Researcher: The target is an acetyltransferase from Liquorilactobacillus satsumensis.

Target sequence: MTTQDYQQAYALWESVPGMHLSSLDNSFAGIARVIAANPTLCLVAVAQGEVVATALGATDGRKGYLYHVAVAKKQRGQGLAKTLVHTITARLKHRKINKLGLFVVADNQAGQEFWVHQGFKERADIKYLDLDL

Starting nanobody: QVQLQESGGGLVQAGGSLRLSCAASGYTFGIIHMGWYRQAPGKEREFVAAIIWDGSTNYADSVKGRFTISRDNAKNTVYLQMNSLKPEDTAVYYCAALGVRGVYYDYWGQGTQVTVSS

Predicted structure:
């Protein structure tokens, strides 16, 4: 993914149910910082000049993270999300990152089922806390 | 760079079968997603079938049970076995691939025509 993909990627994110775009910096500058900090981990799939899937991989050197995994409605059921996530996972493992985490909103049942089928496990033994800066 | 070449298209009677092939060449190291798409005259290109790195397959509902995608990794070739063909399957069939570099799902073949007569 490059910053040239931003407009189409953002339009795709807005079109996906359960994509929360309000609590973090999803501006052009914010996404540009994510891409620059995570070389080779932010991916798009393009069909006929159109961004049809995204997956933003990140790491702090300790764990990997997935953000903004999205597939255009017309391109769902083709294995695109699984393929992009596999590429991120392989690149994280090459960097010796051995754990990958993500967040799914509580009322997104379809998303929760998808990630469990991919082998992700819910962590009931921790609480997530954040602070606005 | 990846080049994709489709073959095996042609004219077939309804209820018949065809097998399409897609050979990948050039920088094919680590191709992890290959698929078939089709486009009928005056329609948008639609998904038919895909096979991914772990051998998992996905099919459009319109072809489930009739079409089978398979792969020969030694030859970097993907096959689409099309059985019980219908006139509605008439289209140009395109092969597509996502490589290890994973920047674009933008490697496409030139297409092969499949025509199913009633």
């Amino acid at each position: 993914m490059t910053t040239q993909d931003y407009q189409q990627a953002y339009a795709l994110w807005e079109s996906v149910p359960g994509m929360h775009l309000s609590s973090l910096d999803n501006s052009f500058a914010g996404i540009a910082r994510v891409i620059a900090a995570n070389p080779t981990l932010c991916l798009v799939a393009v069909a006929q000049g159109e961004v049809v899937a995204t997956a933003l991989g990140a790491t702090d050197g300790r764990k990997g993270y997935l953000y903004h995994v999205a597939v255009a409605k017309k391109q769902r059921g083709q294995g695109l999300a699984k393929t992009l996530v596999h590429t991120i996972t392989a690149r994280l493992k090459h960097r010796k990152i051995n754990k990958l985490g993500l967040f799914v909103v509580a009322d997104n049942q379809a998303g929760q089922e998808f990630w469990v089928h991919q082998g992700f496990k819910e962590r009931a033994d921790i609480k997530y806390l954040d602070l606005d800066l | 760079q990846v080049q994709l070449q489709e073959s095996g298209g042609g004219l077939v009677q309804a209820g018949g079968s065809l097998r399409l092939s897609c050979a990948a060449s050039g920088y094919t190291f680590g191709i992890i997603h290959m698929g078939w798409y089709r486009q009928a005259p005056g329609k948008e290109r639609e998904f038919v079938a895909a096979i991914i790195w772990d051998g998992s397959t996905n099919y459009a509902d319109s072809v489930k049970g009739r079409f089978t995608i398979s792969r020969d990794n030694a030859k970097n070739t993907v096959y689409l076995q099309m059985n019980s063909l219908k006139p509605e399957d008439t289209a140009v069939y395109y092969c597509a691939a996502l490589g290890v570099r994973g920047v674009y799902y933008d490697y496409w073949g030139q297409g092969t025509q499949v025509t199913v007569s009633s």

Modeller: All structures and binding effects here are computed predictions, not experimental measurements.

Researcher: The binder's L98, in CDR3, rests against target T83. Would L98T hurt the binder's grip?

Modeller: Yes, it is predicted to weaken binding. The variant has no reliable pose, so its contacts are unknown. Threonine may be too short and polar to replace leucine against this helix.

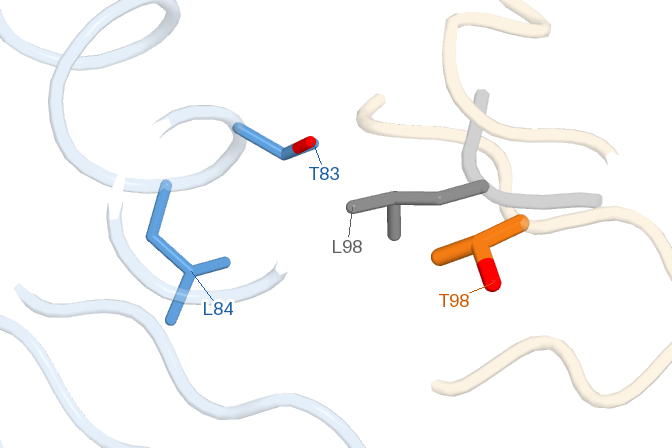
L98T beside target T83 and L84, with the old side chain gray, the new one orange and the target's residues blue. In every panel, a dashed line is a polar contact in that particular model; some don't hold up in repeat predictions, and the text doesn't count them.

Researcher: D106 in CDR3 only grazes target V46 and Q48. Would ordering D106F give me a better binder?

Modeller: No, an equivalent one is expected. Phenylalanine meets target A47 and L80, but binder V100 loses its backbone hydrogen bond to target R91, among other shifts. Gains and losses may cancel. The starting design remains the reference.

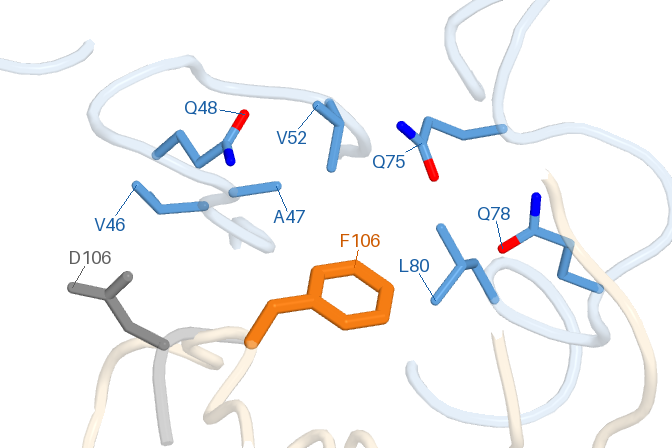
D106F near target V46, A47, Q48 and L80.

Researcher: W53 in CDR2 lies against target H86. Comment on whether W53T favours or disfavours binding.

Modeller: It disfavours predicted binding, and no dependable pose emerges. Threonine probably cannot reproduce the broad surface that tryptophan offers the histidine ring.

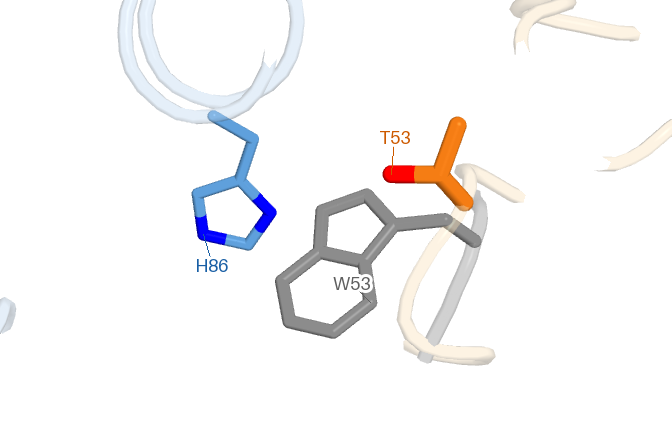
W53T beside target H86.

Researcher: Y104 in CDR3 touches target V46. What does Y104W do to affinity?

Modeller: Nothing meaningful; computed affinity holds steady. Tryptophan keeps target V46 and adds A45 and L80, while binder R45 leaves target Q48. A larger ring apparently brings no net benefit, so tyrosine stays.

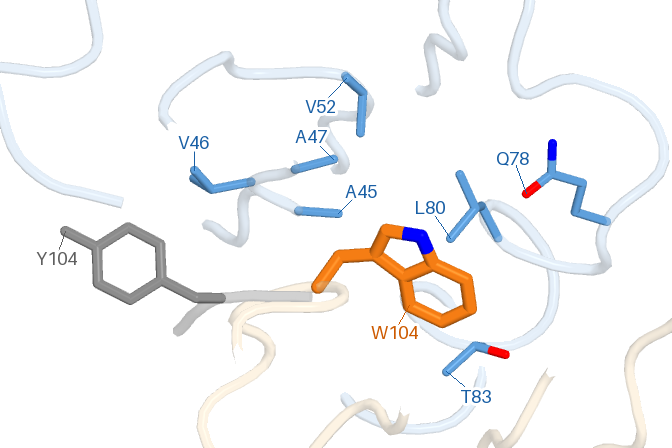
Y104W near target A45, V46 and L80, with the old binder laid onto the new pose.

Researcher: H33 in CDR1 hydrogen-bonds to the backbone of target Q78 and touches L80 and T83. After H33S, does the binder attach better?

Modeller: No, it is predicted to attach less well, and its placement is uncertain. Serine is probably too short to reach that backbone while covering the adjacent helix.

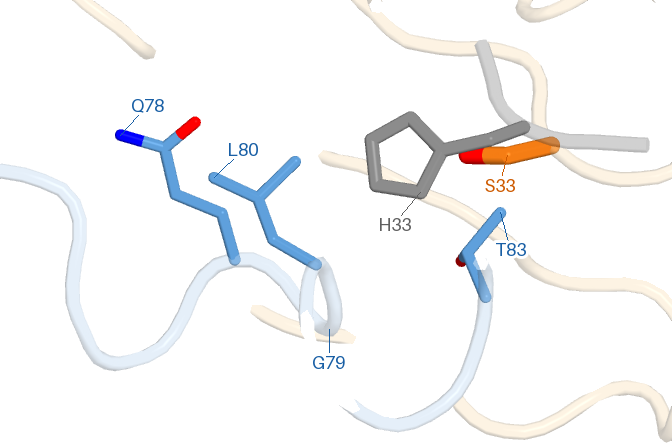
H33S near target Q78, L80 and T83.

Researcher: N58 in CDR2 sits against the target loop at G77 and Q78. Would N58Y hurt the grip?

Modeller: No, it would greatly improve the modelled grip. Tyrosine keeps both contacts and extends to target G79. Glycines leave the backbone exposed, which plausibly suits a flat ring. This variant becomes the reference.

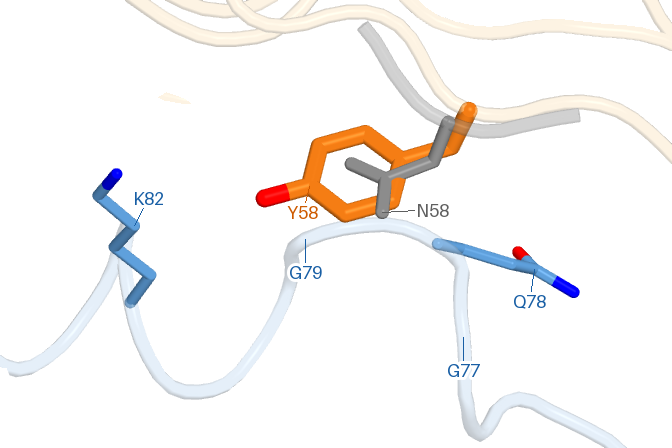
N58Y beside target G77, Q78 and G79.

Researcher: Binder I32 in CDR1 touches target T83, H33 holds the target's Q78 backbone, L80 and T83, and Y105 in CDR3 now has no stable contact. Would ordering I32Y, H33R and Y105S together give me a better binder?

Modeller: Yes, a better one is predicted, and all three enter the reference. Y32 lies against target H86 and T87, R33 preserves histidine's contacts, and S105 stays unengaged. Tyrosine's reach along the helix may help, but the substitutions cannot be credited separately.

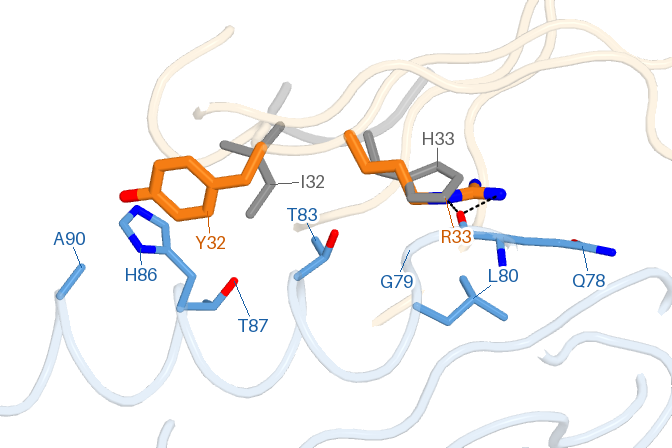
H33R and I32Y near target Q78, L80, T83, H86 and T87.

Researcher: Binder Y32 covers target H86 and T87, W53 covers K82 and H86, and Y58 covers G77 to G79. Does combining Y32E, W53A and Y58N favour or disfavour binding?

Modeller: It strongly disfavours computed binding. E32 hydrogen-bonds to target H86, A53 scarcely reaches it, and N58 loses target G79. Removing three aromatic surfaces probably costs more than the new contacts repay.

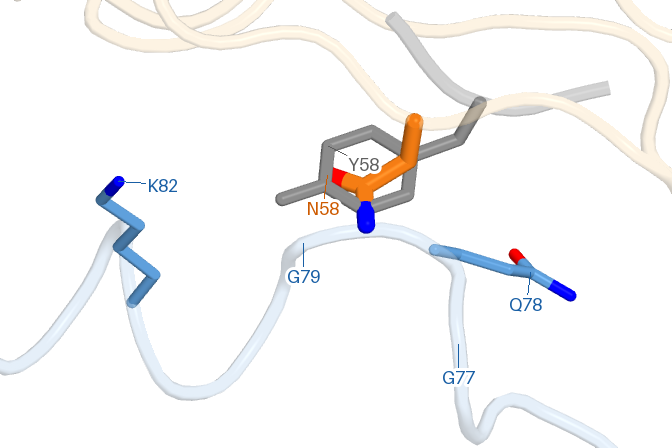
Y58N beside target G77, Q78 and G79.

Researcher: Binder R33 bonds to the target's Q78 backbone and leans on L80 and T83. What does R33I do to affinity?

Modeller: It sharply lowers predicted affinity. Isoleucine still touches L80 and T83, but its side chain cannot donate a hydrogen bond. That loss probably matters, although CDR3 contacts also shift.

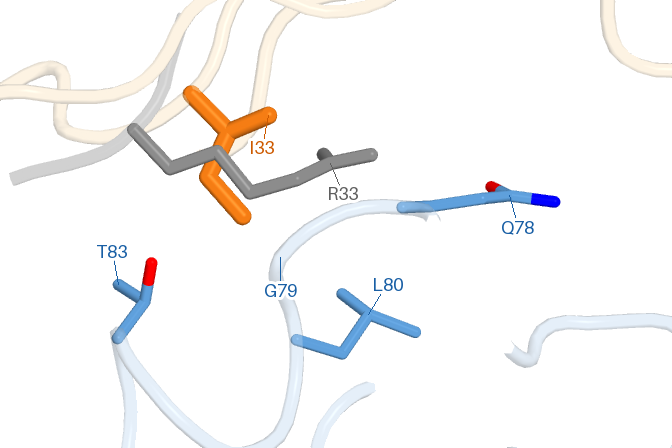
R33I near target Q78, L80 and T83.

Researcher: In CDR2, I52 rests on target K82, D54 forms a salt bridge with it, and S56 brushes it. After I52R, D54P and S56V, does the binder attach better?

Modeller: No, it is expected to attach far less well, with no trustworthy pose. Removing a negative charge and adding a positive one beside lysine is a likely problem, and proline may distort the loop. Their separate effects are unknown.

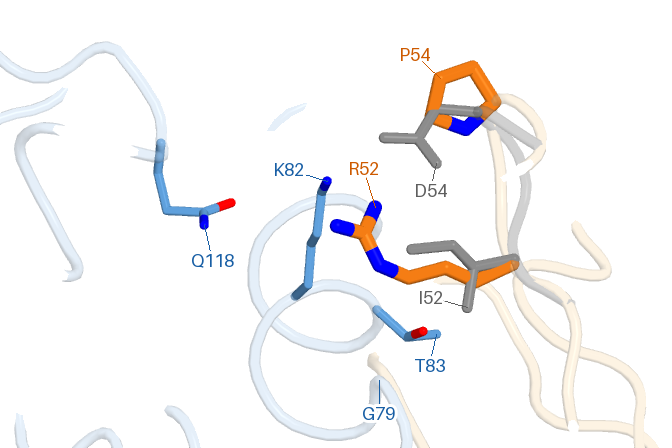
I52R and D54P near target G79, K82 and T83, with the variant laid onto the reference pose.

Researcher: The binder's Y32 and W53 meet the target helix around H86, and Y58 meets the G77 to G79 loop. Would Y32A, W53G and Y58N together hurt the grip?

Modeller: Yes, predicted binding weakens greatly, and the binder cannot be placed reliably. The smaller residues presumably leave both helix and loop poorly covered.

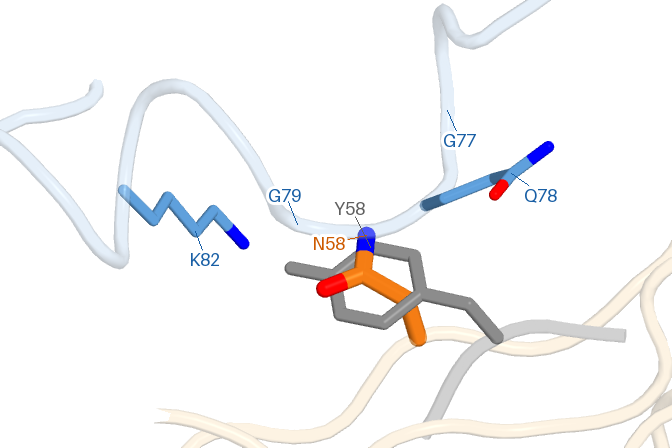
Y58N near target G77, Q78, G79 and K82.

Researcher: Would ordering Y32L, R33Y and W53G give me a better binder? The present residues touch target H86 and T87; Q78, L80 and T83; and K82 and H86, respectively.

Modeller: No, a much worse one is predicted. L32 keeps only target T87, and G53 makes no lasting contact. Y33 retains the bond to target Q78 and touches G79 and L80. That bond apparently cannot offset reduced packing along the helix.

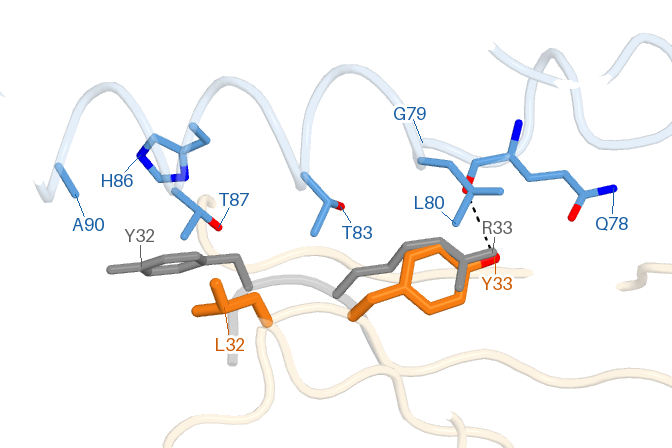
R33Y and Y32L near target Q78, G79, L80, H86 and T87.

Researcher: Binder Y32 lies across target H86 and T87. Comment on whether Y32H alone favours binding.

Modeller: It disfavours modelled binding. Histidine keeps the H86 contact but trades packing against T87 for a hydrogen bond. The larger ring may be worth more here than a bond that must compete with water.

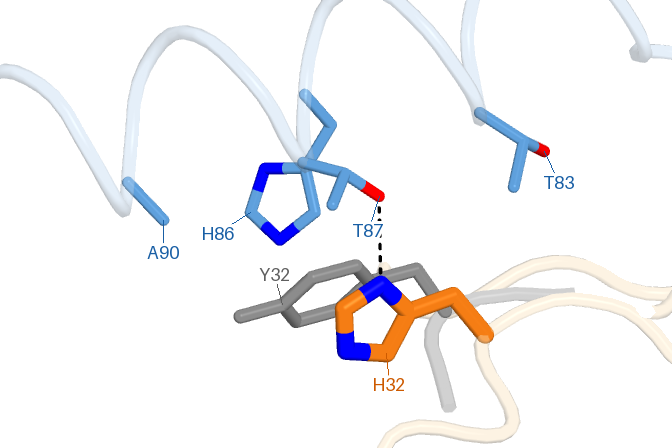
Y32H beside target H86 and T87.

Researcher: Binder Y58 covers target G77 to G79, L98 touches A45 and T83, and R101 in CDR3 skims R91. What do Y58R, L98V and R101S together do to affinity?

Modeller: They lower computed affinity substantially, leaving no credible pose. Losing the ring and shortening the leucine would fit earlier variants, but no single substitution can be blamed.

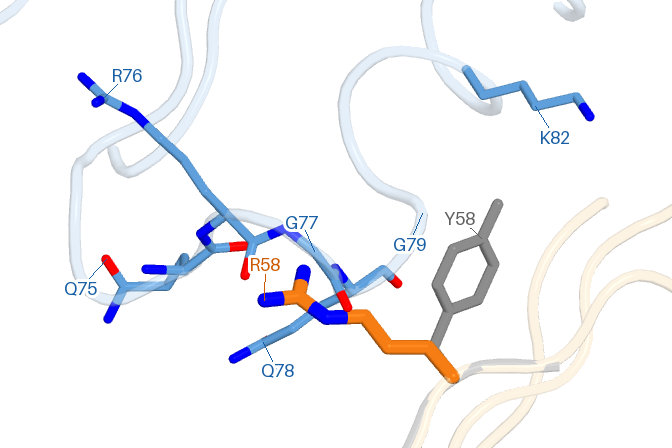
Y58R near target G77, Q78 and G79, with the variant laid onto the reference pose.

Researcher: Binder W53 contacts target K82 and H86. After W53A alone, does the binder attach better?

Modeller: No, it is predicted to attach less well. Alanine has no persistent contact, and CDR3 loses contacts with target R91 and V44. As with threonine, the missing bulk probably matters.

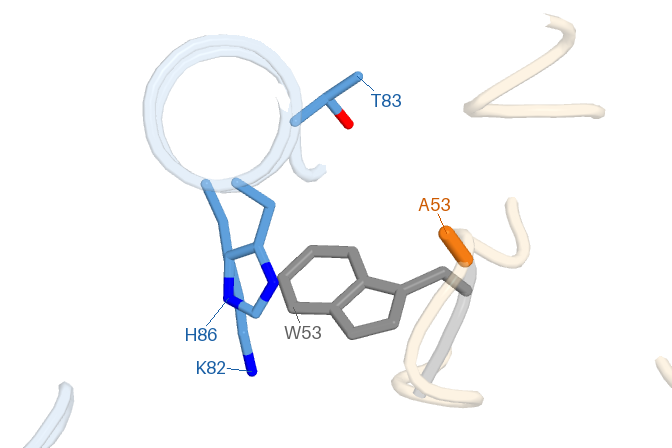
W53A near target K82, T83 and H86.

Researcher: Binder R33 links the target's Q78 backbone with L80 and T83. Would R33Y alone hurt the grip?

Modeller: Yes, it is expected to weaken binding. Tyrosine keeps L80 and T83 but loses the hydrogen bond, and binder L98 leaves target A45. Tyrosine makes that bond in the earlier combined variant, so its geometry may simply be less dependable than flexible arginine's.

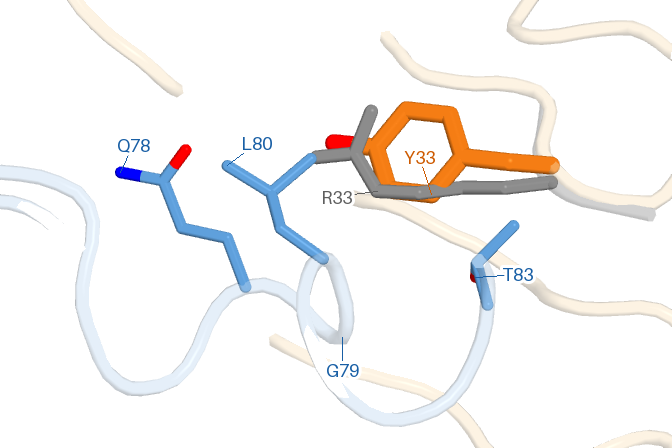
R33Y near target Q78, L80 and T83.

Researcher: I52 in CDR2 sits against target K82. Would ordering I52L give me a better binder?

Modeller: Yes, a better one is predicted, and it becomes the reference. Leucine keeps target K82 and adds G79. Binder S56 gains a hydrogen bond to K82, and binder V100 meets target L84. Moving the side chain's branch outward may improve the fit where loop joins helix.

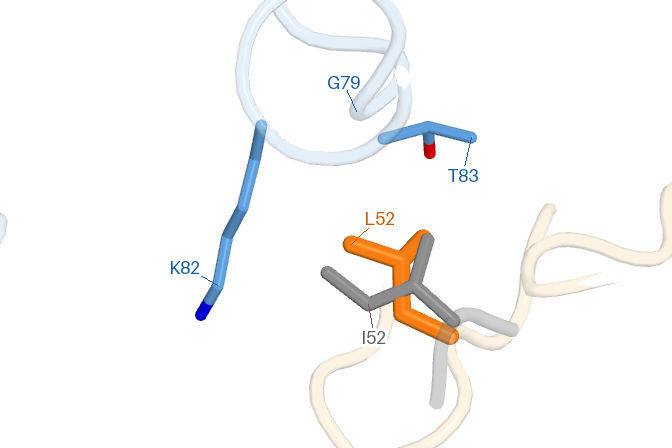
I52L beside target G79, K82 and T83.

Researcher: Which design is best overall?

Modeller: This last reference, carrying I32Y, H33R, I52L, N58Y and Y105S. It is predicted to bind far better than the start, with a confidently modelled interface.

Final sequence: QVQLQESGGGLVQAGGSLRLSCAASGYTFGIYRMGWYRQAPGKEREFVAAILWDGSTYYADSVKGRFTISRDNAKNTVYLQMNSLKPEDTAVYYCAALGVRGVYSDYWGQGTQVTVSS

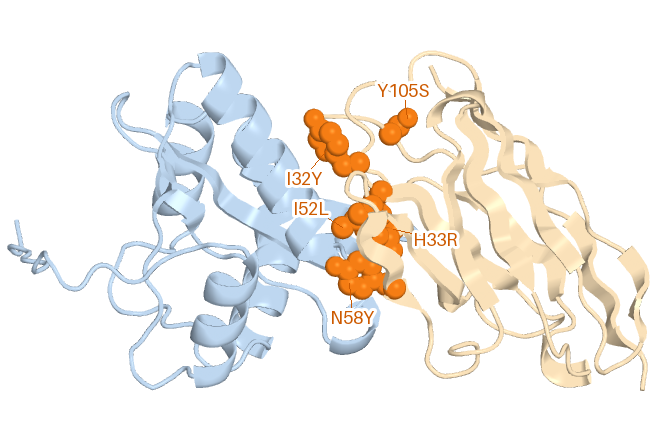
The final complex, with the target pale blue, the binder pale orange and side chains that differ from the start as orange spheres.

Researcher: What does this target want from a binder?

Modeller: The predictions favour aromatic cover on the target's G77 to G79 loop and the following helix: binder Y58 on the loop, W53 on target K82 and H86, and Y32 on target H86 and T87. Binder position 33 suits a donor such as arginine, reaching the target's Q78 backbone while lying against L80 and T83. Around target K82, the favoured design has leucine at 52, an acid at 54 and a hydroxyl at 56, though the last two are never varied alone.

Framework F47 also touches target Q78. In CDR3, G99 and R101 pair backbone to backbone with target V46 and V44, R101 forms a salt bridge with target D5, and V100 meets target L43 and L84.

The predictions argue against shrinking the aromatics at binder positions 32, 53 and 58, placing serine, isoleucine or tyrosine at 33, or threonine at 98, and probably against positive charge beside target K82. Extra aromatic bulk at binder 104 or 106 brings no predicted gain.